# Fitting a nanobody to phosphoenolpyruvate guanylyltransferase

This site on phosphoenolpyruvate guanylyltransferase posed a problem of mixed chemistry. Its helices and loop presented nonpolar side chains alongside carboxylates, so a binder had to cover greasy surface without stranding charges away from water or a polar partner.

Target sequence: MRTVAVLPVKRFGAAKQRLNDDLSDGTRRALAEAMVTDVLIALRRTRGVDEVLVVSGEHAAVALAAGYDAAAVIDDPTDAGHSAAALRGIEAALERGATRVVLVPGDCPALDPVELDALLARAGTGPGVLVVPDRHGDGTNALVLTPPDVMAPAFGPGSRARHEELAREAGAECEAVEVRTLGLDVDTLDDLEALREALDRLRGGASHTRGLLARVSRR

Starting nanobody: EVQLVESGGGVVQPGRSLRLSCAASGFTLEYYYTHWVRQAPGKGLEWIGYIVGDGITRYNPSLKSLVTISRDDSTNTLYLQMNSLRAEDTAIYYCAKSVGLGGGSSRIEYFQYWGKGTLVTVSS

This is the structural model for those sequences.
């Protein structure tokens, strides 16, 4: 079993638009970059992940991937959204001999490698899909796909049910699995507060995001 | 119900261009691989290419310079543009749908639904 993690990374200047009224453009860019950095570190520390592919057209994401040696960069010239970037990553993972992929968001900086390893351990060797719901239960934050192209990812509103139906149509086993640190994605100010509280309880990890939040949270 | 209906075939002269259409119903094109495949008289099936997601395409390398696959999501229609047609391009052209590819490359055995095909005859 060869598992490749696929990490789509949106351009940092366009990141986290829902925080636009609450944070300056420079702070939003710094936050997005810090979160991606912490996710990359977590992925490198995940024993069940054999290779990390960063899918991006963002120059700063290329530099981050180069800094962590265990990540390769796959170009995303169209920047057409999360599902399209994930598909490019899946195709690249297959070319690299992957028998499984995990599609991971760049905005879950508290991602715990132990929790991710536990998720990967639930995947069988036959055709299967593990769906990690978002915090609301109706979207999808992560997918484990066996084989990598068992179905095309279709993220967005209502995507949990959509992924479950696609898996069924593919004849693949499907399970929804809640993973706490993959539910701590950051899109709004309330998400930042939830993340801060969770980070206070964690003993390590997310060092770049913690540093940024300490500066921002002086209020 | 999934349906795929090809159209636009007919007799064309060598050197001309032709665009085939595939009207899809019962599914959304962006979530599934949709393919063009052809079968020349007395030959096996030849995969032409697919489109998936937001417009990601892949082509049979031997046909890559001759064809373009596109789609219109507002009409749920897949297109195959063929240029500089030759007599050896005479074939029945099919569109097909698959959920996934089962571990790489297009494999015709994974295509769940097929249209009836449209005949293209390239002749003087």
């Amino acid at each position: 079993m060869r598992t490749v993690a696929v990490l789509p990374v949106k351009r940092f200047g366009a990141a986290k638009q829902r925080l636009n009224d609450d944070l300056s453009d420079g702070t939003r860019r710094a936050l997005a970059e810090a979160m991606v950095t912490d996710v990359l570190i977590a992925l490198r520390r995940t024993r069940g992940v054999d290779e990390v592919l960063v899918v991006s057209g963002e120059h700063a994401a290329v530099a981050l991937a180069a800094g962590y040696d265990a990540a390769a960069v796959i170009d995303d010239p169209t920047d057409a959204g999360h599902s399209a970037a994930a598909l490019r990553g899946i195709e690249a993972a297959l070319e690299r001999g992957a028998t499984r992929v995990v599609l991971v968001p760049g905005d879950c900086p508290a991602l715990d490698p132990v929790e991710l390893d536990a998720l990967l351990a639930r995947a069988g060797t036959g055709p299967g899909v593990l769906v990690v719901p978002d915090r609301h239960g109706d979207g999808t934050n992560a997918l484990v796909l066996t084989p990598p192209d068992v179905m095309a990812p279709a993220f967005g509103p209502g995507s949990r049910a959509r992924h479950e139906e696609l898996a069924r149509e593919a004849g693949a086993e499907c399970e929804a699995v809640e993973v706490r640190t993959l539910g701590l994605d950051v899109d709004t100010l309330d998400d930042l507060e939830a993340l801060r509280e969770a980070l206070d309880r964690l003993r390590g990890g997310a060092s770049h995001t913690r540093g940024l939040l300490a500066r921002v949270s002086r209020r | 119900e999934v349906q795929l209906v090809e159209s636009g075939g007919g007799v064309v002269q060598p050197g001309r261009s032709l665009r085939l259409s595939c009207a899809a119903s019962g599914f959304t094109l962006e979530y599934y691989y949709t393919h063009w495949v052809r079968q020349a008289p007395g030959k096996g099936l030849e995969w032409i290419g697919y489109i998936v997601g937001d417009g990601i395409t892949r082509y049979n390398p031997s046909l890559k310079s001759l064809v373009t696959i596109s789609r219109d999501d507002s009409t749920n229609t897949l297109y195959l543009q063929m240029n500089s047609l030759r007599a050896e391009d005479t074939a029945i052209y099919y569109c097909a749908k698959s959920v996934g590819l089962g571990g790489g490359s297009s494999r015709i055995e994974y295509f769940q639904y097929w249209g009836k095909g449209t005949l293209v005859t390239v002749s003087s």

All structures and binding outcomes here were computer predictions, not measurements. Numbering runs sequentially along each chain, without an antibody scheme.

At the start, the nanobody's CDR1 lay against target Arg162 and Leu166, CDR2 faced target Leu87 and Glu91, and CDR3 spanned target Asp149 and Glu169. Each mutant was made from, and compared with, the best design so far, called the working design.

## Tyr31→Phe and Ile56→Phe

In the calculations, this pair appeared to compromise binding severely. Binder Tyr31 had rested on target Ala154 and Arg162, and binder Ile56 on target Leu87 and Arg88. No reliable pose emerged to show whether the missing hydroxyl or the added ring mattered.

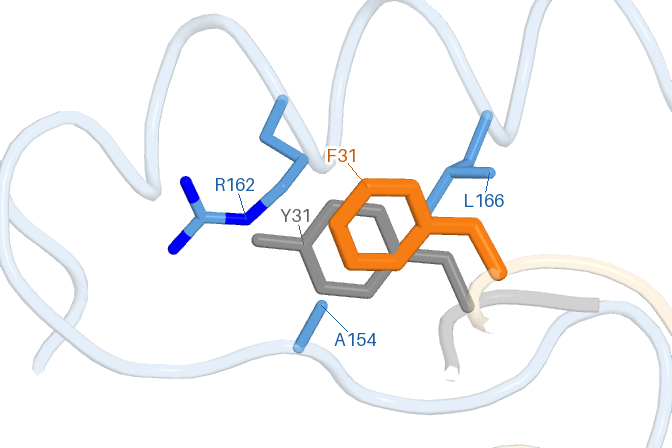
Tyr31→Phe beside target Ala154, Arg162 and Leu166, with the old side chain gray, the new one orange and target residues blue. The close-ups each come from a single predicted structure, whose polar contacts are dashed; the text follows the consensus of the predictions, so the two can differ.

## Asp54→Met, Leu101→Asp and Gly103→Lys

My read on these changes was a large predicted loss in affinity. Binder Asp54 had touched target Ala80 and Ala84, while the other two positions had made backbone hydrogen bonds with target Asp149. The new aspartate might have repelled that carboxylate, but the mutant's placement was uncertain.

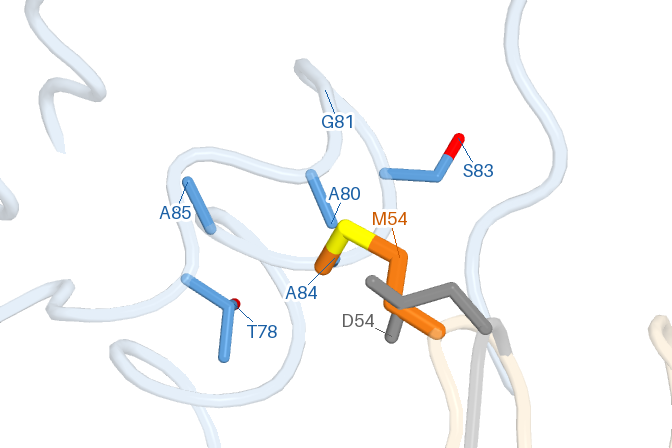
Asp54→Met, overlaid on the earlier pose, near target Ala80, Ser83 and Ala84.

## Tyr50→Phe and Ile56→Val

In this mutant, predicted recognition of the target was far poorer than in the working design. Without its hydroxyl, binder position 50 lost a hydrogen bond to target Glu91. The shorter valine still met target Leu87 but no longer Arg88. Either trimming could have contributed.

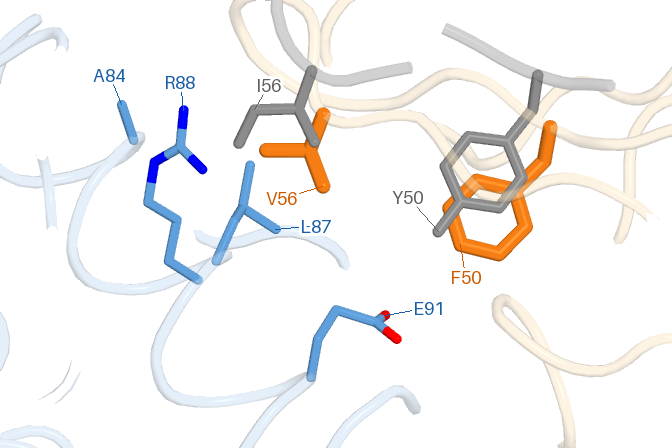
Ile56→Val and Tyr50→Phe facing target Leu87, Arg88 and Glu91.

## Tyr50→Arg and Gly102→Phe

As modelled, these changes appeared to weaken binding. Binder Arg50 replaced a hydrogen bond to target Glu91 with salt bridges to target Glu91 and Asp149. However, binder positions 101 and 102 both lost their backbone hydrogen bonds with that aspartate, perhaps costing more than the charge pairs returned.

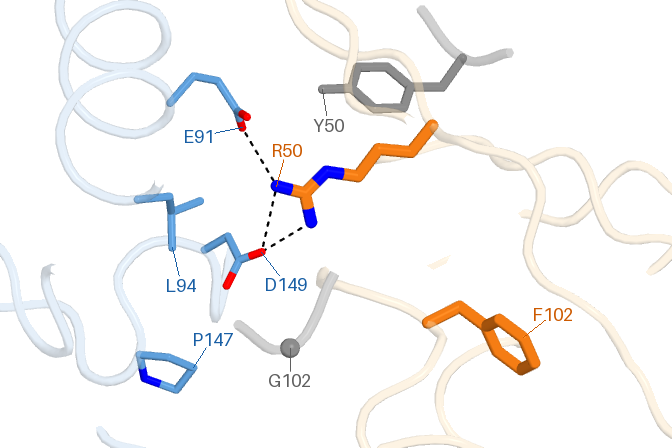
Tyr50→Arg and Gly102→Phe with target Glu91, Pro147 and Asp149.

## Ile56→Asp and Gly104→Ser

I read this pair as a steep drop in expected affinity. The isoleucine had lain on target Leu87 and Arg88, and the glycine backbone had bonded to target Asp149. Placing a charge against leucine was plausibly unfavorable, though no dependable structure supported that explanation.

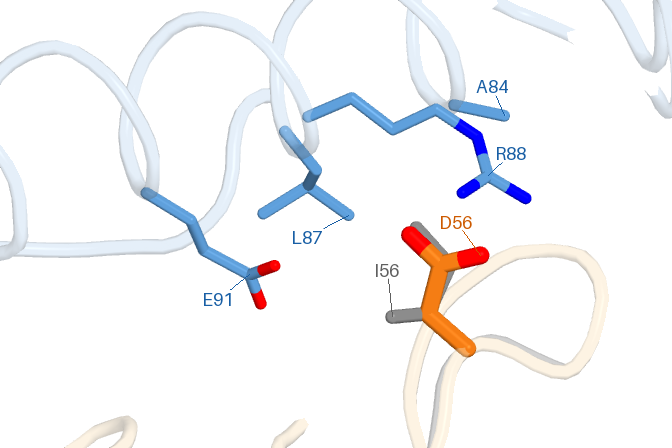
Ile56→Asp, overlaid on the earlier pose, near target Leu87, Arg88 and Glu91.

## Val99→Tyr

With Val99→Tyr, computed recognition fell far below that of the working design. The binder's valine had nestled among target Met151, Glu169 and Ala170. The mutant could not be placed confidently, and the large ring may simply have overfilled that space.

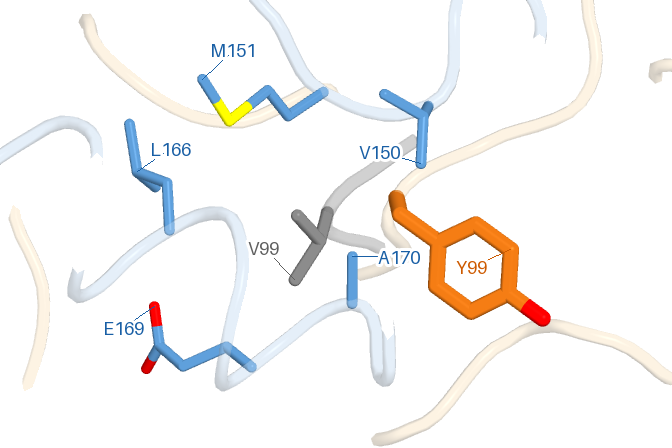
Val99→Tyr, overlaid on the earlier pose, among target Met151, Glu169 and Ala170.

## Gly102→Lys and Gln112→Val

By prediction, this combination badly compromised binding. Binder Gly102 had bonded through its backbone to target Asp149, and binder Gln112 to the backbone of target Glu169. Valine lacks glutamine's amide and lysine lacks glycine's flexibility, but without a trustworthy pose the cause stayed open.

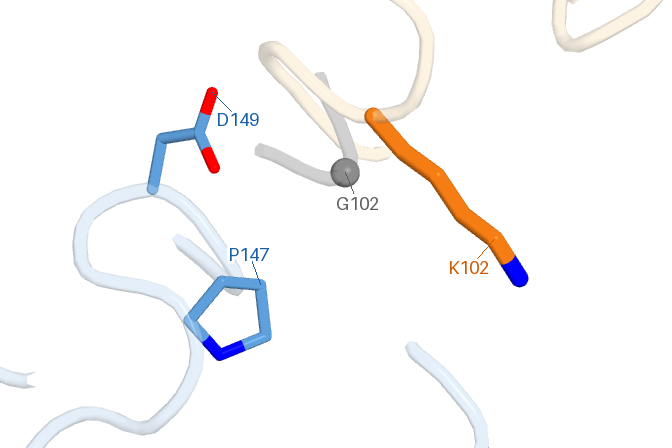
Gly102→Lys, overlaid on the earlier pose, beside target Pro147 and Asp149.

## Arg58→Lys

My read on Arg58→Lys was a predicted gain in affinity. Both side chains formed a salt bridge with target Glu91, so the contacts did not explain the preference for lysine's compact charged group. This mutant became the working design.

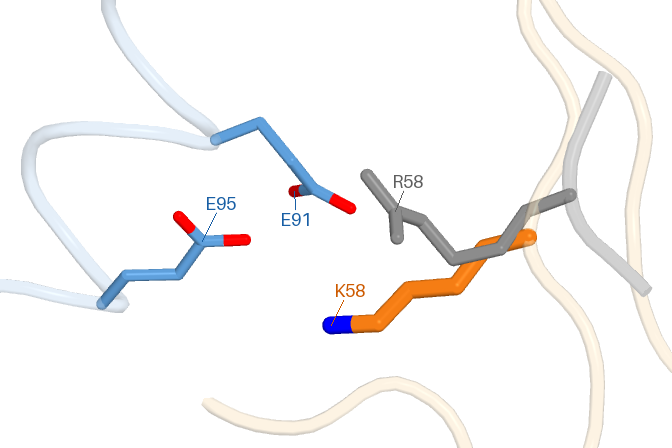
Arg58→Lys near target Glu91 and Glu95.

## Asp54→Asn, Val99→Leu and Gly100→His

In this triple mutant, modelled recognition was much poorer than in the working design. Binder Val99 had fitted against target Met151, Leu166, Glu169 and Ala170, whereas binder Asp54 and Gly100 had only grazed the surface. Added bulk might have crowded CDR3, but the complex was too uncertain to tell.

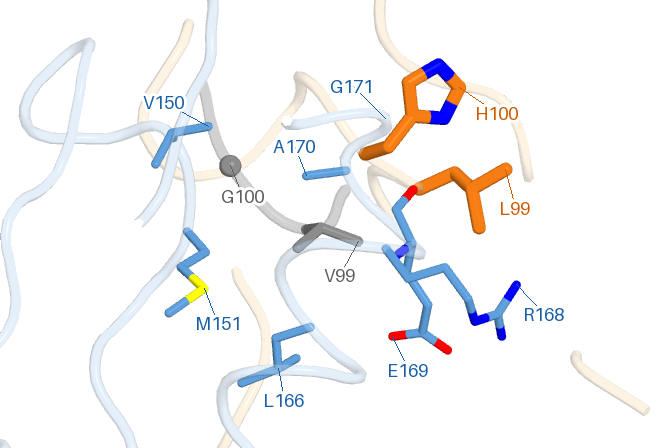
Val99→Leu and Gly100→His, overlaid on the earlier pose, near target Val150, Met151 and Glu169.

## Leu101→Gly

In the calculations, Leu101→Gly appeared neutral for binding. The glycine gave up leucine's packing and backbone hydrogen bond with target Asp149, and some packing elsewhere also disappeared. Binder Tyr31 and Tyr32 gained hydrogen bonds to the backbones of target Ala152 and Leu166, respectively, which perhaps compensated. The working design kept leucine.

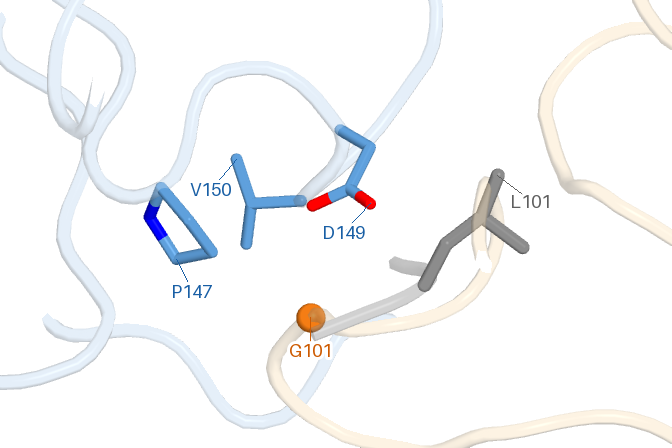
Leu101→Gly near target Pro147, Asp149 and Val150, with the old binder overlaid on the new pose.

## Ile56→Tyr and Leu101→Gly

I read this pairing as a loss in predicted affinity. Binder position 56 traded target Leu87 for Arg88 and Glu91, and binder Gly101 again lost the bond with target Asp149. The pose shifted and binder Lys58 lost its salt bridge. Since the glycine alone had been neutral, tyrosine seemed to be the burden in this setting.

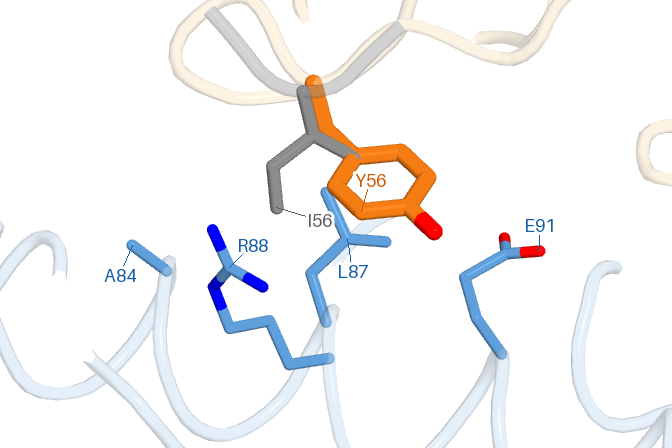
Ile56→Tyr beside target Leu87, Arg88 and Glu91.

## Tyr32→Lys and Gly53→Tyr

With these changes, predicted recognition improved over the working design. Binder Gly53 had scarcely reached target Leu87, but tyrosine covered target Ser83, Ala84, Leu87, Ala152 and Pro153 and hydrogen-bonded to the proline's backbone. A ring with a polar tip plausibly suited this largely nonpolar patch.

Binder Lys32 stayed against target Leu166 and turned a hydrogen bond with target Glu169 into a salt bridge. Elsewhere, binder Val99 gained a backbone bond with target Ala152, while binder Lys58 lost its salt bridge. Neither change could be credited alone, and both were carried forward.

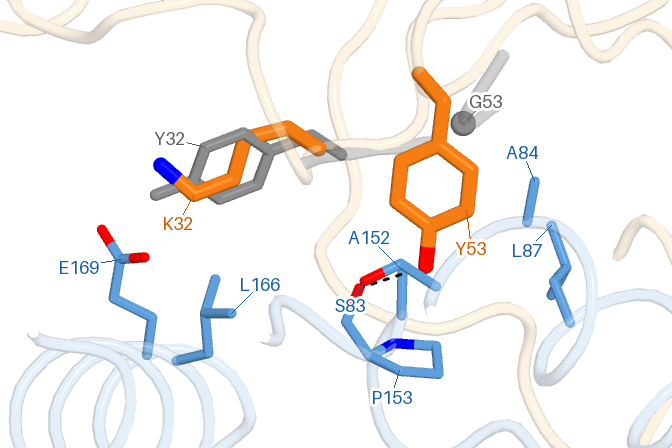
Gly53→Tyr and Tyr32→Lys with target Leu87, Pro153, Leu166 and Glu169.

## Leu101→Gly alongside Lys32 and Tyr53

As modelled here, Leu101→Gly appeared to compromise binding. The backbone bond with target Asp149 vanished again, and binder Tyr53 lost its hold on target Ala152 and Pro153. New packing by binder Tyr31 and Tyr33 apparently fell short of making up for this. A previously neutral change had become costly in a different background.

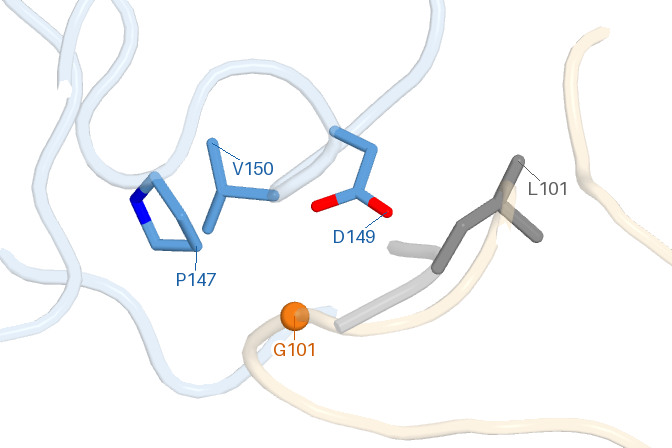
Leu101→Gly beside target Pro147, Asp149 and Val150, with the old binder overlaid on the new pose.

## Ile56→Tyr

My read on Ile56→Tyr alone was a decline in computed affinity. Isoleucine had packed only against target Ala84, while tyrosine added target Leu87, Arg88 and a hydrogen bond to Glu91, and binder Lys58 regained its salt bridge. Yet binder Tyr53 and Val99 lost their contacts with target Ala152, and the valine also left target Met151. Those losses may have outweighed the local gains.

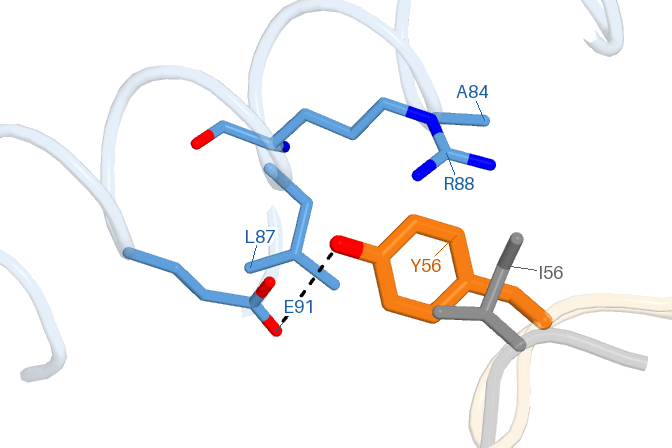
Ile56→Tyr against target Ala84, Leu87, Arg88 and Glu91.

## Leu29→Phe, Lys32→Tyr and Ile56→Tyr

In this mutant, expected recognition was far below that of the working design. Binder Lys32 had paired with target Glu169 and binder Ile56 had touched target Ala84, while binder Leu29 had made no lasting target contact. Phenylalanine might have distorted CDR1 from within, but no credible pose was available to check.

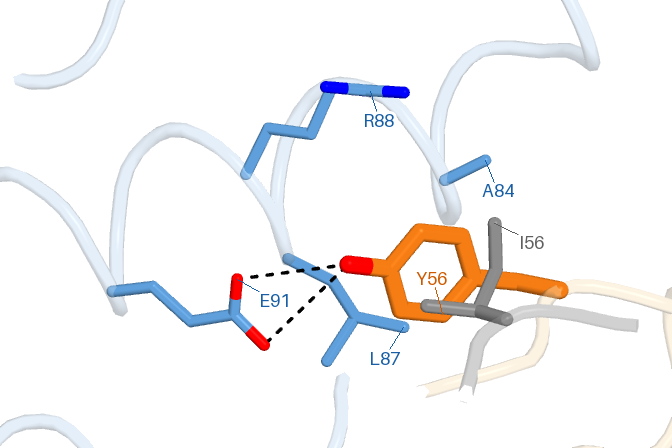
Ile56→Tyr with target Ala84, Leu87, Arg88 and Glu91.

## Lys32→Tyr, Ile56→Tyr and Ser105→Gly

By prediction, these changes together boosted binding. Binder Tyr32 returned from a salt bridge to a hydrogen bond with target Glu169, still resting on target Leu166. Binder Tyr56 extended from target Ala84 across Leu87, Arg88 and Glu91, hydrogen-bonding to the last, and binder Tyr33 gained contact with target Leu87.

Binder position 105 only brushed target Asp149 before and after. Glycine may have let CDR3 accommodate the new rings, but its effect was never isolated. This mutant became the working design.

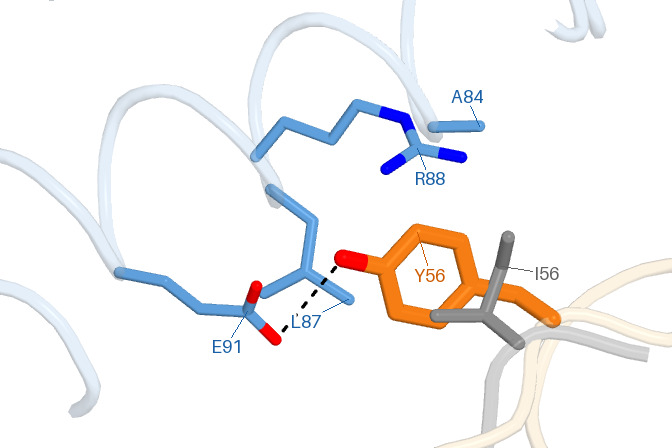
Ile56→Tyr facing target Ala84, Leu87, Arg88 and Glu91.

## What the target wanted from a binder

That last mutant was the best overall, with predicted binding far better than at the start. It carried Gly53→Tyr, Ile56→Tyr, Arg58→Lys and Ser105→Gly, and its interface was modelled with confidence.

Final nanobody: EVQLVESGGGVVQPGRSLRLSCAASGFTLEYYYTHWVRQAPGKGLEWIGYIVYDGYTKYNPSLKSLVTISRDDSTNTLYLQMNSLRAEDTAIYYCAKSVGLGGGGSRIEYFQYWGKGTLVTVSS

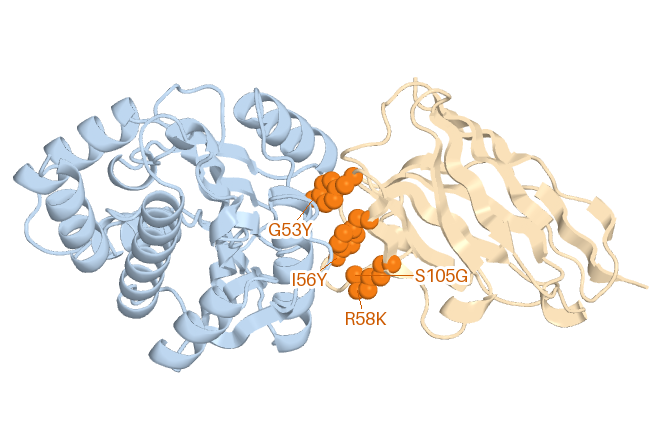
The whole final complex, with the target pale blue, the binder pale orange and side chains that differ from the start as orange spheres.

The predictions favored tyrosines that combined nonpolar coverage with hydrogen bonding. Binder Tyr33, Tyr53 and Tyr56 gathered around target Leu87, binder Tyr50 and Tyr56 bonded to target Glu91, and binder Tyr31 and Tyr32 covered the helix bearing target Arg162 and Glu169. Tyrosine at binder position 56 was favored only when it arrived with Tyr32 and Gly105. Lysine was preferred to arginine at binder position 58, although its salt bridge did not persist.

In the binder's CDR3, the predictions favored a compact Val99 against target Met151, the backbones of Leu101 and nearby glycines around target Asp149, and a Gln112 amide reaching the backbone of target Glu169.

They argued against a large ring at binder position 99 and, once Lys32 and Tyr53 were present, against glycine at 101. Less certainly, since these changes came in groups, they disfavored side chains on binder glycines 100 and 102 to 104, replacement of Tyr50, aspartate at 56 and phenylalanine at 29. Extra contacts at one position were not enough, and had to be weighed against what the rest of the interface gave up.